# Mutating a nanobody against an alphaproteobacterial acyl-CoA thioesterase

The target is an acyl-CoA thioesterase from Alphaproteobacteria.

Target sequence: MNAPLISQRPRAGCFSTPIFPAQANHYGTLFAGEALSLMSRAAVLAAAEHAAGDVVMAACSGITFKAPVRVGDVLHLSARVVRSGRASLTVHVEGCAGALGRQETSPVLDGLFQMVAVDADGRPRPISLKGSSHREVA

Starting nanobody, numbered sequentially rather than by an antibody scheme: EVQLVESGGGLVQAGGSLGLSCSASGLKRSEQIMGWYRQAPGKQREFVARIFVFGDTFYADTVKGRFTISRDNAKNTVYLQMNSLKPEDTAVYYCSSIDIDLDDYWGQGTLVTVSS

Folding the sequences together gives this model.
């Protein structure tokens, strides 16, 4: 068994899911709304970990459905924070899909999500260096 | 260029209801974090309610269950429905907007008076 990768913890916002018939249209293609819901979930997880707290989605942009995703595929989502402002975060979400049990995947989803770190009253709060004291472990 | 204009204030009896609205202009969609604050005479301005563009809402504990914030994105308008009003709710109510860079914008306020 080879040594684990240098970053042994999965990043928040990286997960895989099979696509079930309830998520798809009559022809077995994942609904765009379901895809967006999954991408949004990935974005929230990545942003909340980075901000060490609650976040709310403020916008999304550049959402691209590069190829259909089918029932029976496994969708692999990967989200990462690509820009951090005072209270805002831009999260890039990518998706790749392939048939269950196969290792080949191809790009299917891409988008940008604008997230806002908030306090208990929903007021945007600064993502200070103190607020990011939870380092992501490599 | 952000302009927030409140309306709907007035005099109401305790136990009654009143709806406020706030018309917004000059906002970008990505900066549409809207809310309500209030300031009673001799007191500091306090948070009442907040709503995000996709509908997430937040309320002060003192108004939870009695007040409802909502928005109509097509009209750039935010609403505050106030039910079961108490004399303690008497205040000038301010519409607010917060952009992503933490700049606060305020309306001129509308007076709500709750008589016993």
């Amino acid at each position: 068994m080879n040594a684990p990768l240098i970053s042994q913890r999965p990043r928040a916002g990286c997960f895989s899911t099979p696509i079930f018939p309830a998520q798809a249209n009559h022809y077995g293609t994942l609904f765009a709304g379901e895809a967006l819901s999954l991408m949004s979930r990935a974005a929230v997880l990545a942003a909340a970990e980075h901000a060490a707290g609650d976040v709310v989605m403020a916008a999304c942009s550049g959402i691209t459905f590069k190829a259909p995703v089918r029932v029976g595929d496994v969708l692999h989502l990967s989200a990462r924070v690509v820009r951090s402002g005072r209270a805002s975060l831009t999260v890039h979400v990518e998706g790749c899909a392939g048939a269950l049990g196969r290792q080949e995947t191809s790009p299917v989803l891409d988008g940008l999500f604008q997230m806002v770190a908030v306090d208990a009253d929903g007021r945007p709060r600064p993502i200070s260096l103190k607020g990011s004291s939870h380092r992501e472990v490599a | 260029e952000v302009q927030l204009v409140e309306s709907g204030g007035g005099l109401v009896q305790a136990g009654g209801s009143l709806g406020l609205s706030c018309s917004a202009s000059g906002l970008k969609r990505s900066e549409q974090i809207m809310g309500w604050y209030r300031q009673a005479p001799g007191k500091q301005r306090e948070f009442v309610a907040r709503i995000f563009v996709f509908g997430d809402t937040f309320y002060a504990d003192t108004v939870k269950g009695r007040f409802t914030i909502s928005r109509d994105n097509a009209k750039n308008t935010v609403y505050l429905q106030m039910n079961s009003l108490k004399p303690e709710d008497t205040a000038v109510y301010y519409c607010s907007s917060i952009d992503i860079d933490l700049d606060d914008y305020w309306g001129q306020g509308t007076l709500v008076t709750v008589s016993s």

All structures and outcomes here are computed, so they are plausible predictions that no measurement has confirmed.

## Variant 1

p.Ser30Ala + p.Arg50Ser + p.Asp104Glu is predicted to destabilize the complex severely. In the starting nanobody, Arg50 in CDR2 hydrogen-bonds to the backbone of target Asp121, Asp104 in CDR3 forms a salt bridge with target Arg123, and Ser30 in CDR1 is peripheral. The variant cannot be placed reliably, but serine is probably too short to replace the arginine's hydrogen bond.

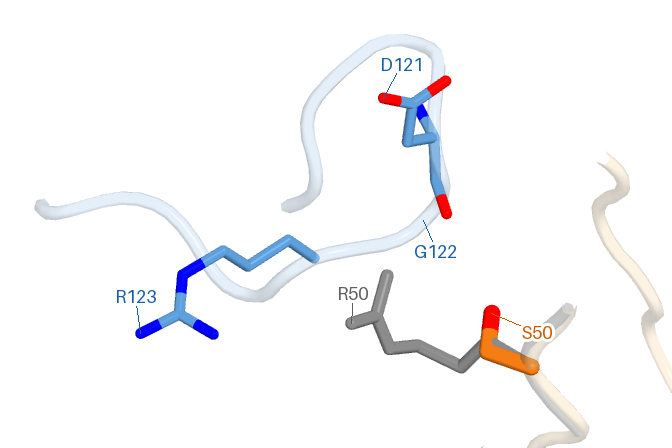
p.Arg50Ser laid onto the earlier pose, with the old side chain gray, the new one orange, and target Asp121, Gly122 and Arg123 blue. The close-ups each come from a single predicted structure, whose polar contacts are dashed; only those that persist from model to model count as bonds in the text.

## Variant 2

Computed binding goes down with p.Asp56Glu + p.Ile98Lys + p.Leu102Ile. In CDR3, Leu102 lies against target Arg86, Ala87, Pro124 and Pro126, whereas isoleucine finds no lasting contact. Binder Lys98 keeps target Pro124 but loses Arg123, perhaps through charge repulsion, and the salt bridge disappears. Binder Glu56 still meets target Val56, and a new hydrogen bond from binder Asp101 to target Arg86 does not compensate.

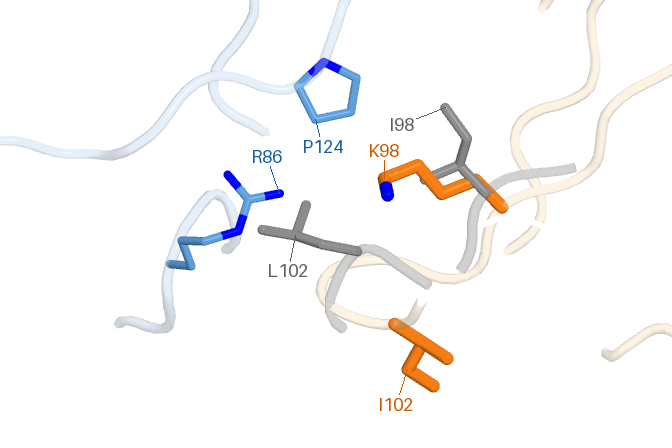
p.Leu102Ile and p.Ile98Lys near target Arg86 and Pro124, with the old binder laid onto the new pose.

## Variant 3

With p.Ser30Gly + p.Ile98Phe + p.Ile100Leu, the modelled interface deteriorates. Binder Leu100 reaches target Val116 as well as Ser88, but binder Phe98 loses target Arg123, and the glycine gives up a marginal CDR1 contact. These small changes do not clearly explain the result.

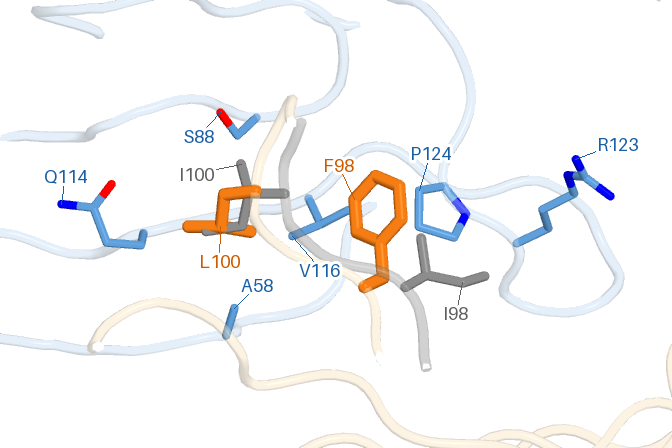
p.Ile100Leu and p.Ile98Phe among target residues including Ser88, Val116, Arg123 and Pro124.

## Variant 4

p.Phe54Tyr + p.Asp101Asn + p.Asp104Asn is computed to be highly unfavorable, and no dependable binding geometry emerges. Phe54 in CDR2 normally rests on target Met57, Ala58 and Ala59, where an added hydroxyl may fit poorly. Neutralizing both CDR3 aspartates could also matter, since they lie near target Arg86 and Arg123.

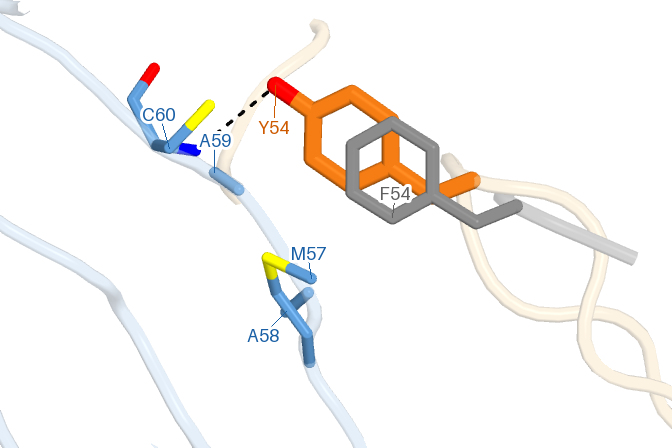
p.Phe54Tyr beside target Met57, Ala58, Ala59 and Cys60.

## Variant 5

p.Ile100Ser + p.Asp104Glu is predicted to stabilize the complex, and this variant replaces the starting design as the current lead. Binder Ser100 keeps the isoleucine's contact with target Ser88, adds Val116, and makes a backbone-to-backbone hydrogen bond with target Ala87. The smaller side chain may let the main chains approach each other. Binder Glu104 preserves the salt bridge with a longer reach, so either mutation could contribute.

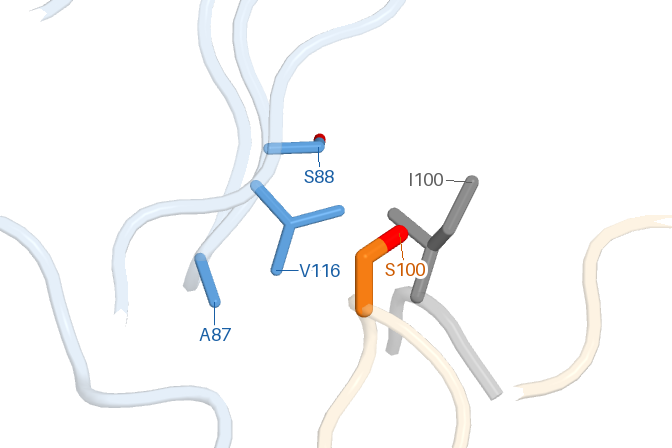
p.Ile100Ser with target Ala87, Ser88 and Val116.

## Variant 6

Computed binding drops sharply for p.Phe54His + p.Ile98Val. With no trustworthy arrangement to inspect, the explanation rests on the old contacts. Histidine brings polarity to the largely nonpolar target stretch from Met57 to Ala59, while valine shortens the side chain covering target Pro124.

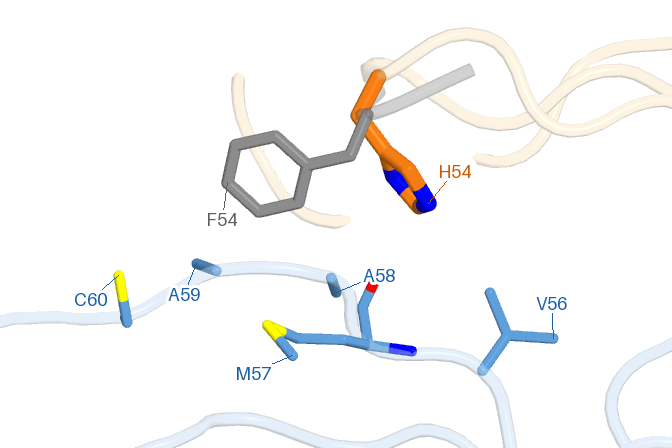
p.Phe54His along the target segment from Val56 to Cys60.

## Variant 7

The modelled interface deteriorates badly with p.Phe52Val + p.Phe58Arg, leaving the nanobody's position uncertain. In the current lead, both CDR2 rings lie against target Val56 and Gly122. Shrinking one and making the other cationic probably strips away nonpolar packing, although their effects cannot be separated.

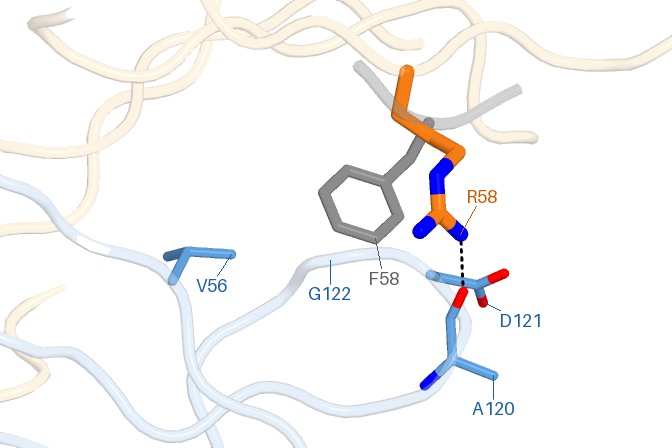
p.Phe58Arg near target Val56, Ala120, Asp121 and Gly122.

## Variant 8

Computed binding goes up with p.Glu31Asp + p.Val53Pro + p.Phe54Leu, and all three mutations are carried forward. Binder Asp31 lets go of target Ala58, binder Pro53 keeps it, and binder Leu54 holds target Met57 and Ala58 without the ring's reach to Ala59. Meanwhile, binder Phe52 gains target Val116. Proline may stiffen CDR2 in a useful shape, but the contacts single out no cause.

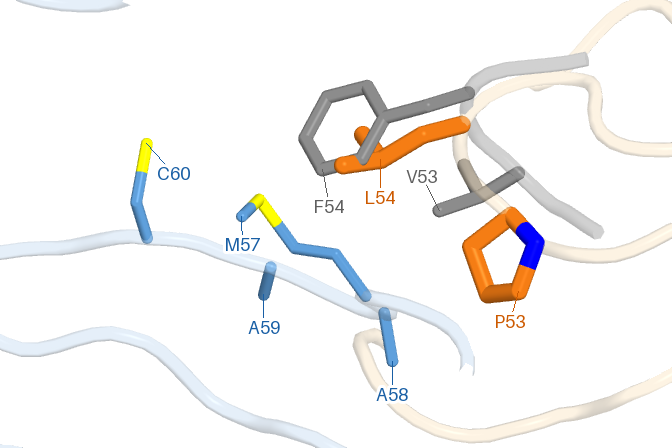
p.Phe54Leu and p.Val53Pro against target Met57, Ala58, Ala59 and Cys60.

## Variant 9

p.Phe52Leu + p.Asp56Gln is computed to be unfavorable. Binder Leu52 retains target Val56 and Gly122 but loses Val116 and Val118, while binder Gln56 and Phe58 slip away from target Val56. Although binder Asp31 picks up target Val116, thinner coverage of these hydrophobic valines is the likely cost.

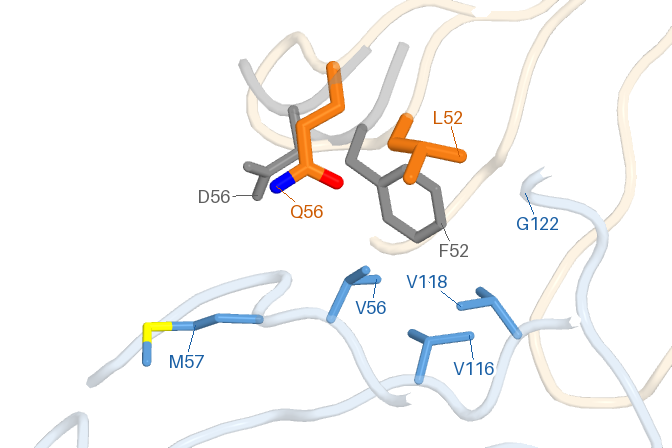
p.Phe52Leu and p.Asp56Gln with target Val56, Met57, Val116, Val118 and Gly122.

## Variant 10

p.Phe52Leu + p.Asp99Asn is predicted to destabilize the complex. The leucine again misses target Val116 and Val118, and binder Asp56 and Phe58 both lose target Val56. Position 99 in CDR3 only grazes target Pro124 before and after, which points toward the mutation shared with variant 9.

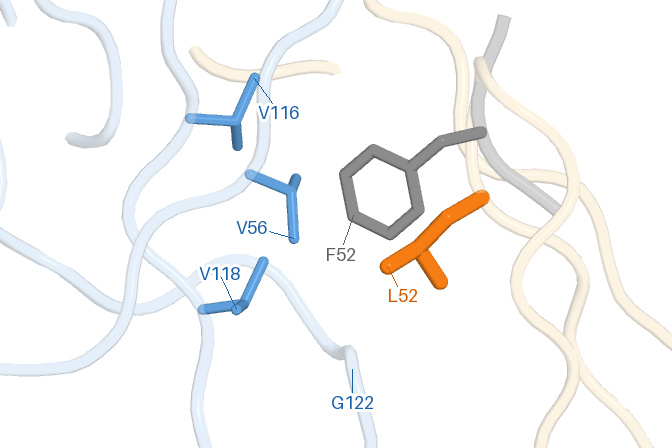
p.Phe52Leu facing target Val56, Val116, Val118 and Gly122.

## Variant 11

For p.Pro53Ala + p.Asp56Leu + p.Asp101Leu, computed binding falls steeply. Binder Leu56 still meets target Val56, but CDR2 loosens elsewhere: Ala53 loses target Ala58, Leu54 loses target Met57, and Phe52 loses target Val116. In CDR3, Leu101 lacks the aspartate's backbone hydrogen bond to target Arg86. Both loops seem less well seated despite the added hydrophobicity.

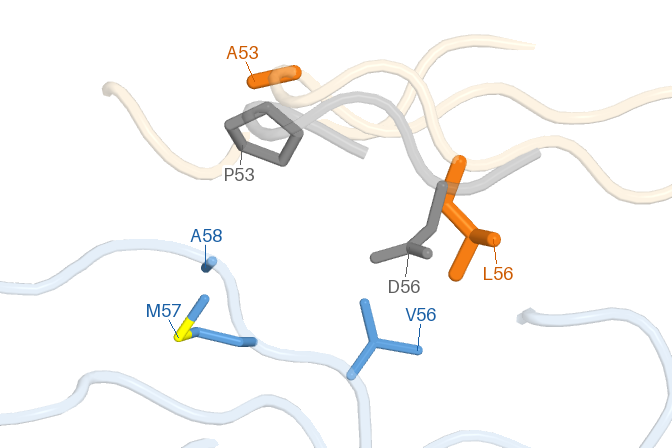
p.Asp56Leu and p.Pro53Ala beside target Val56, Met57 and Ala58.

## Variant 12

p.Phe58Trp + p.Ser100Leu leaves computed binding essentially unchanged, so the current lead stays. Tryptophan covers target Val56, Asp121 and Gly122 just as phenylalanine does. The leucine keeps target Ser88 but gives up Val116 and the hydrogen bond to Ala87. New packing by binder Ile98 on target Arg123 and binder Leu102 on target Ala87 may offset this.

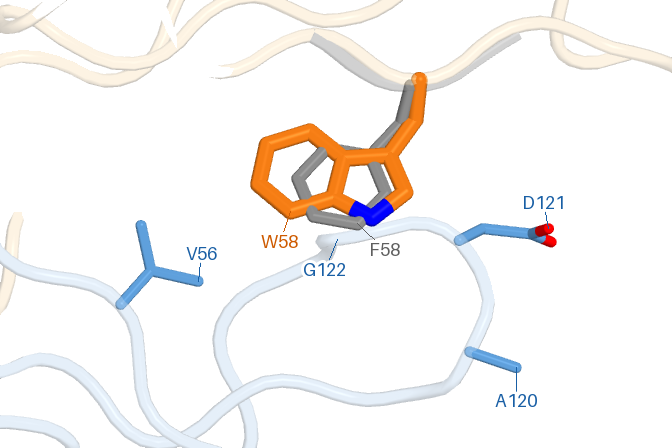
p.Phe58Trp with target Val56, Ala120, Asp121 and Gly122.

## Variant 13

p.Ile98Tyr + p.Glu104Asp is predicted to destabilize the complex greatly. The tyrosine still touches target Pro124, but binder Ile33 loses that proline, and the salt bridge to target Arg123 is gone. Aspartate makes this bridge in the starting design, so its shorter reach is an incomplete explanation; the bulky tyrosine may be displacing its neighbors.

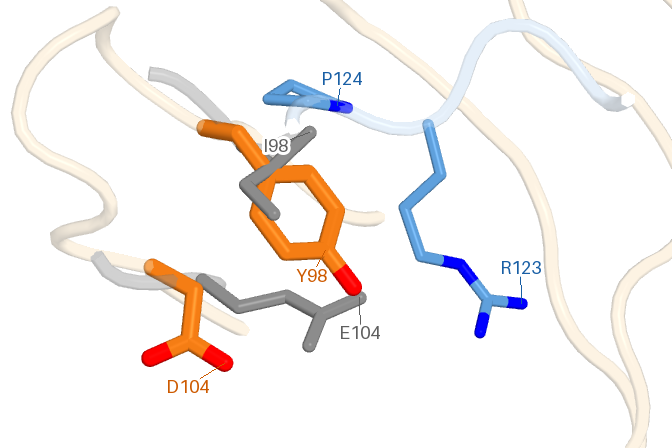
p.Ile98Tyr and p.Glu104Asp next to target Arg123 and Pro124.

## Variant 14

The modelled interface deteriorates drastically under p.Pro53Ser + p.Phe58Tyr + p.Asp99Gly, and the partners find no convincing fit. Removing proline and introducing glycine could make CDR2 and CDR3 more flexible, while tyrosine adds a hydroxyl near target Val56 and Asp121. Which of these matters remains unresolved.

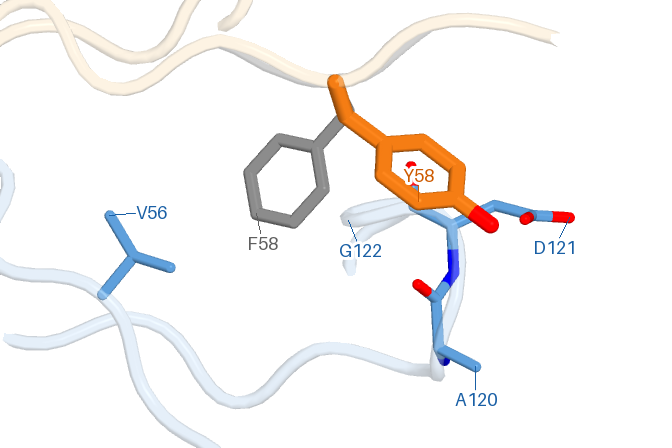
p.Phe58Tyr laid onto the earlier pose, near target Val56, Ala120, Asp121 and Gly122.

## Variant 15

Computed binding goes down with p.Phe52Gly + p.Ser100Leu. Glycine forfeits all of the ring's packing on target Val56, Val116, Val118 and Gly122. The leucine touches target Ser88 and Val116 but lacks the hydrogen bond to Ala87. Since variant 12 tolerates this leucine, the uncovered valines are the likelier cause.

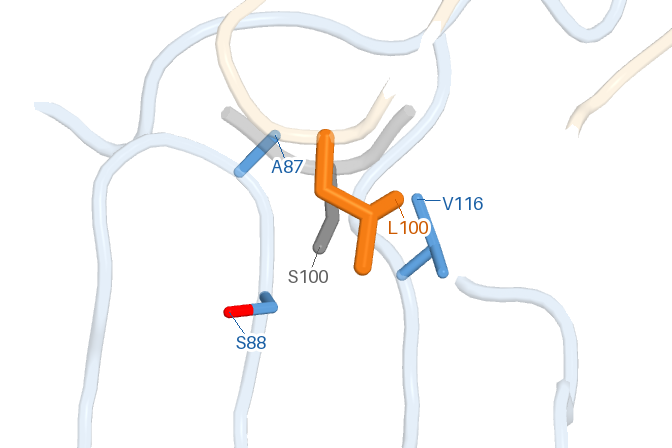
p.Ser100Leu beside target Ala87, Ser88 and Val116.

## Variant 16

p.Ile33Phe + p.Phe52Gly is computed to be favorable, and the variant becomes the current lead. In CDR1, Ile33 reaches only target Pro124, whereas phenylalanine also covers target Val56, Val116 and Val118, the valines that binder Gly52 vacates. Binder Ile98 and Leu102 gain target Arg123 and Ala87, respectively. The glycine plausibly makes room for a ring arriving from another loop, which would explain the contrast with variant 15, though p.Ile33Phe is never tested alone.

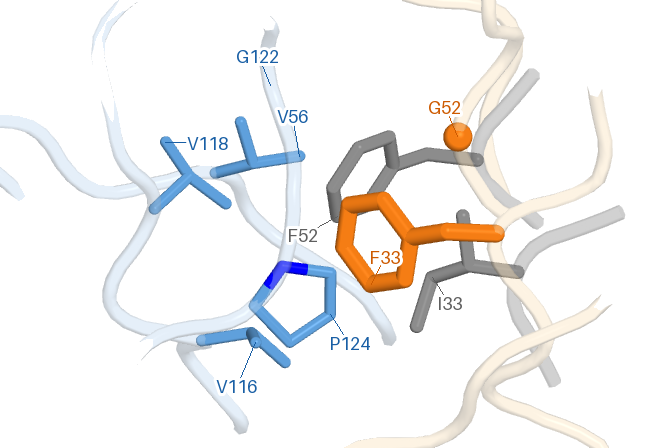
p.Ile33Phe and p.Phe52Gly with target Val56, Val116, Val118, Gly122 and Pro124.

## The final design and what the target wants

Variant 16 is the best design overall, with a confidently modelled interface and predicted binding far above the start. It carries p.Glu31Asp + p.Ile33Phe + p.Phe52Gly + p.Val53Pro + p.Phe54Leu + p.Ile100Ser + p.Asp104Glu.

Final sequence: EVQLVESGGGLVQAGGSLGLSCSASGLKRSDQFMGWYRQAPGKQREFVARIGPLGDTFYADTVKGRFTISRDNAKNTVYLQMNSLKPEDTAVYYCSSIDSDLDEYWGQGTLVTVSS

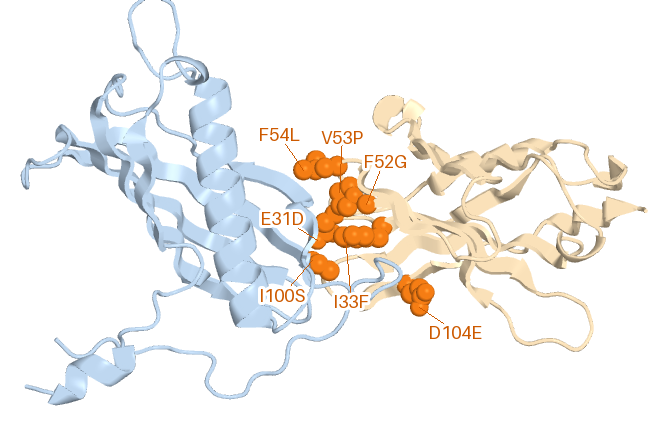
The final complex, with the target pale blue, the binder pale orange, and side chains that differ from the start as orange spheres.

The predictions favor an aromatic ring over target Val56, Val116 and Val118, best supplied here by binder Phe33 paired with Gly52. Around it, they favor nonpolar CDR2 residues: Pro53 and Leu54 against target Met57 and Ala58, and Phe58, or perhaps tryptophan, against target Val56 and Gly122. Binder Arg50 anchors the backbone of target Asp121, with framework Phe47 alongside.

In CDR3, the favored pattern is aliphatic Ile98 and Leu102 around target Pro124, a small Ser100 and an Asp101 making backbone hydrogen bonds to target Ala87 and Arg86, and an acidic Glu104 paired with target Arg123.

The predictions argue against removing the central ring without a replacement, breaking the salt bridge, or shortening binder Arg50. Charged or aromatic residues at binder position 98, and more polar replacements such as tyrosine at 54 or 58, appear only in unfavorable variants. Because every variant combines mutations, these warnings are firmer for the combinations than for any single residue.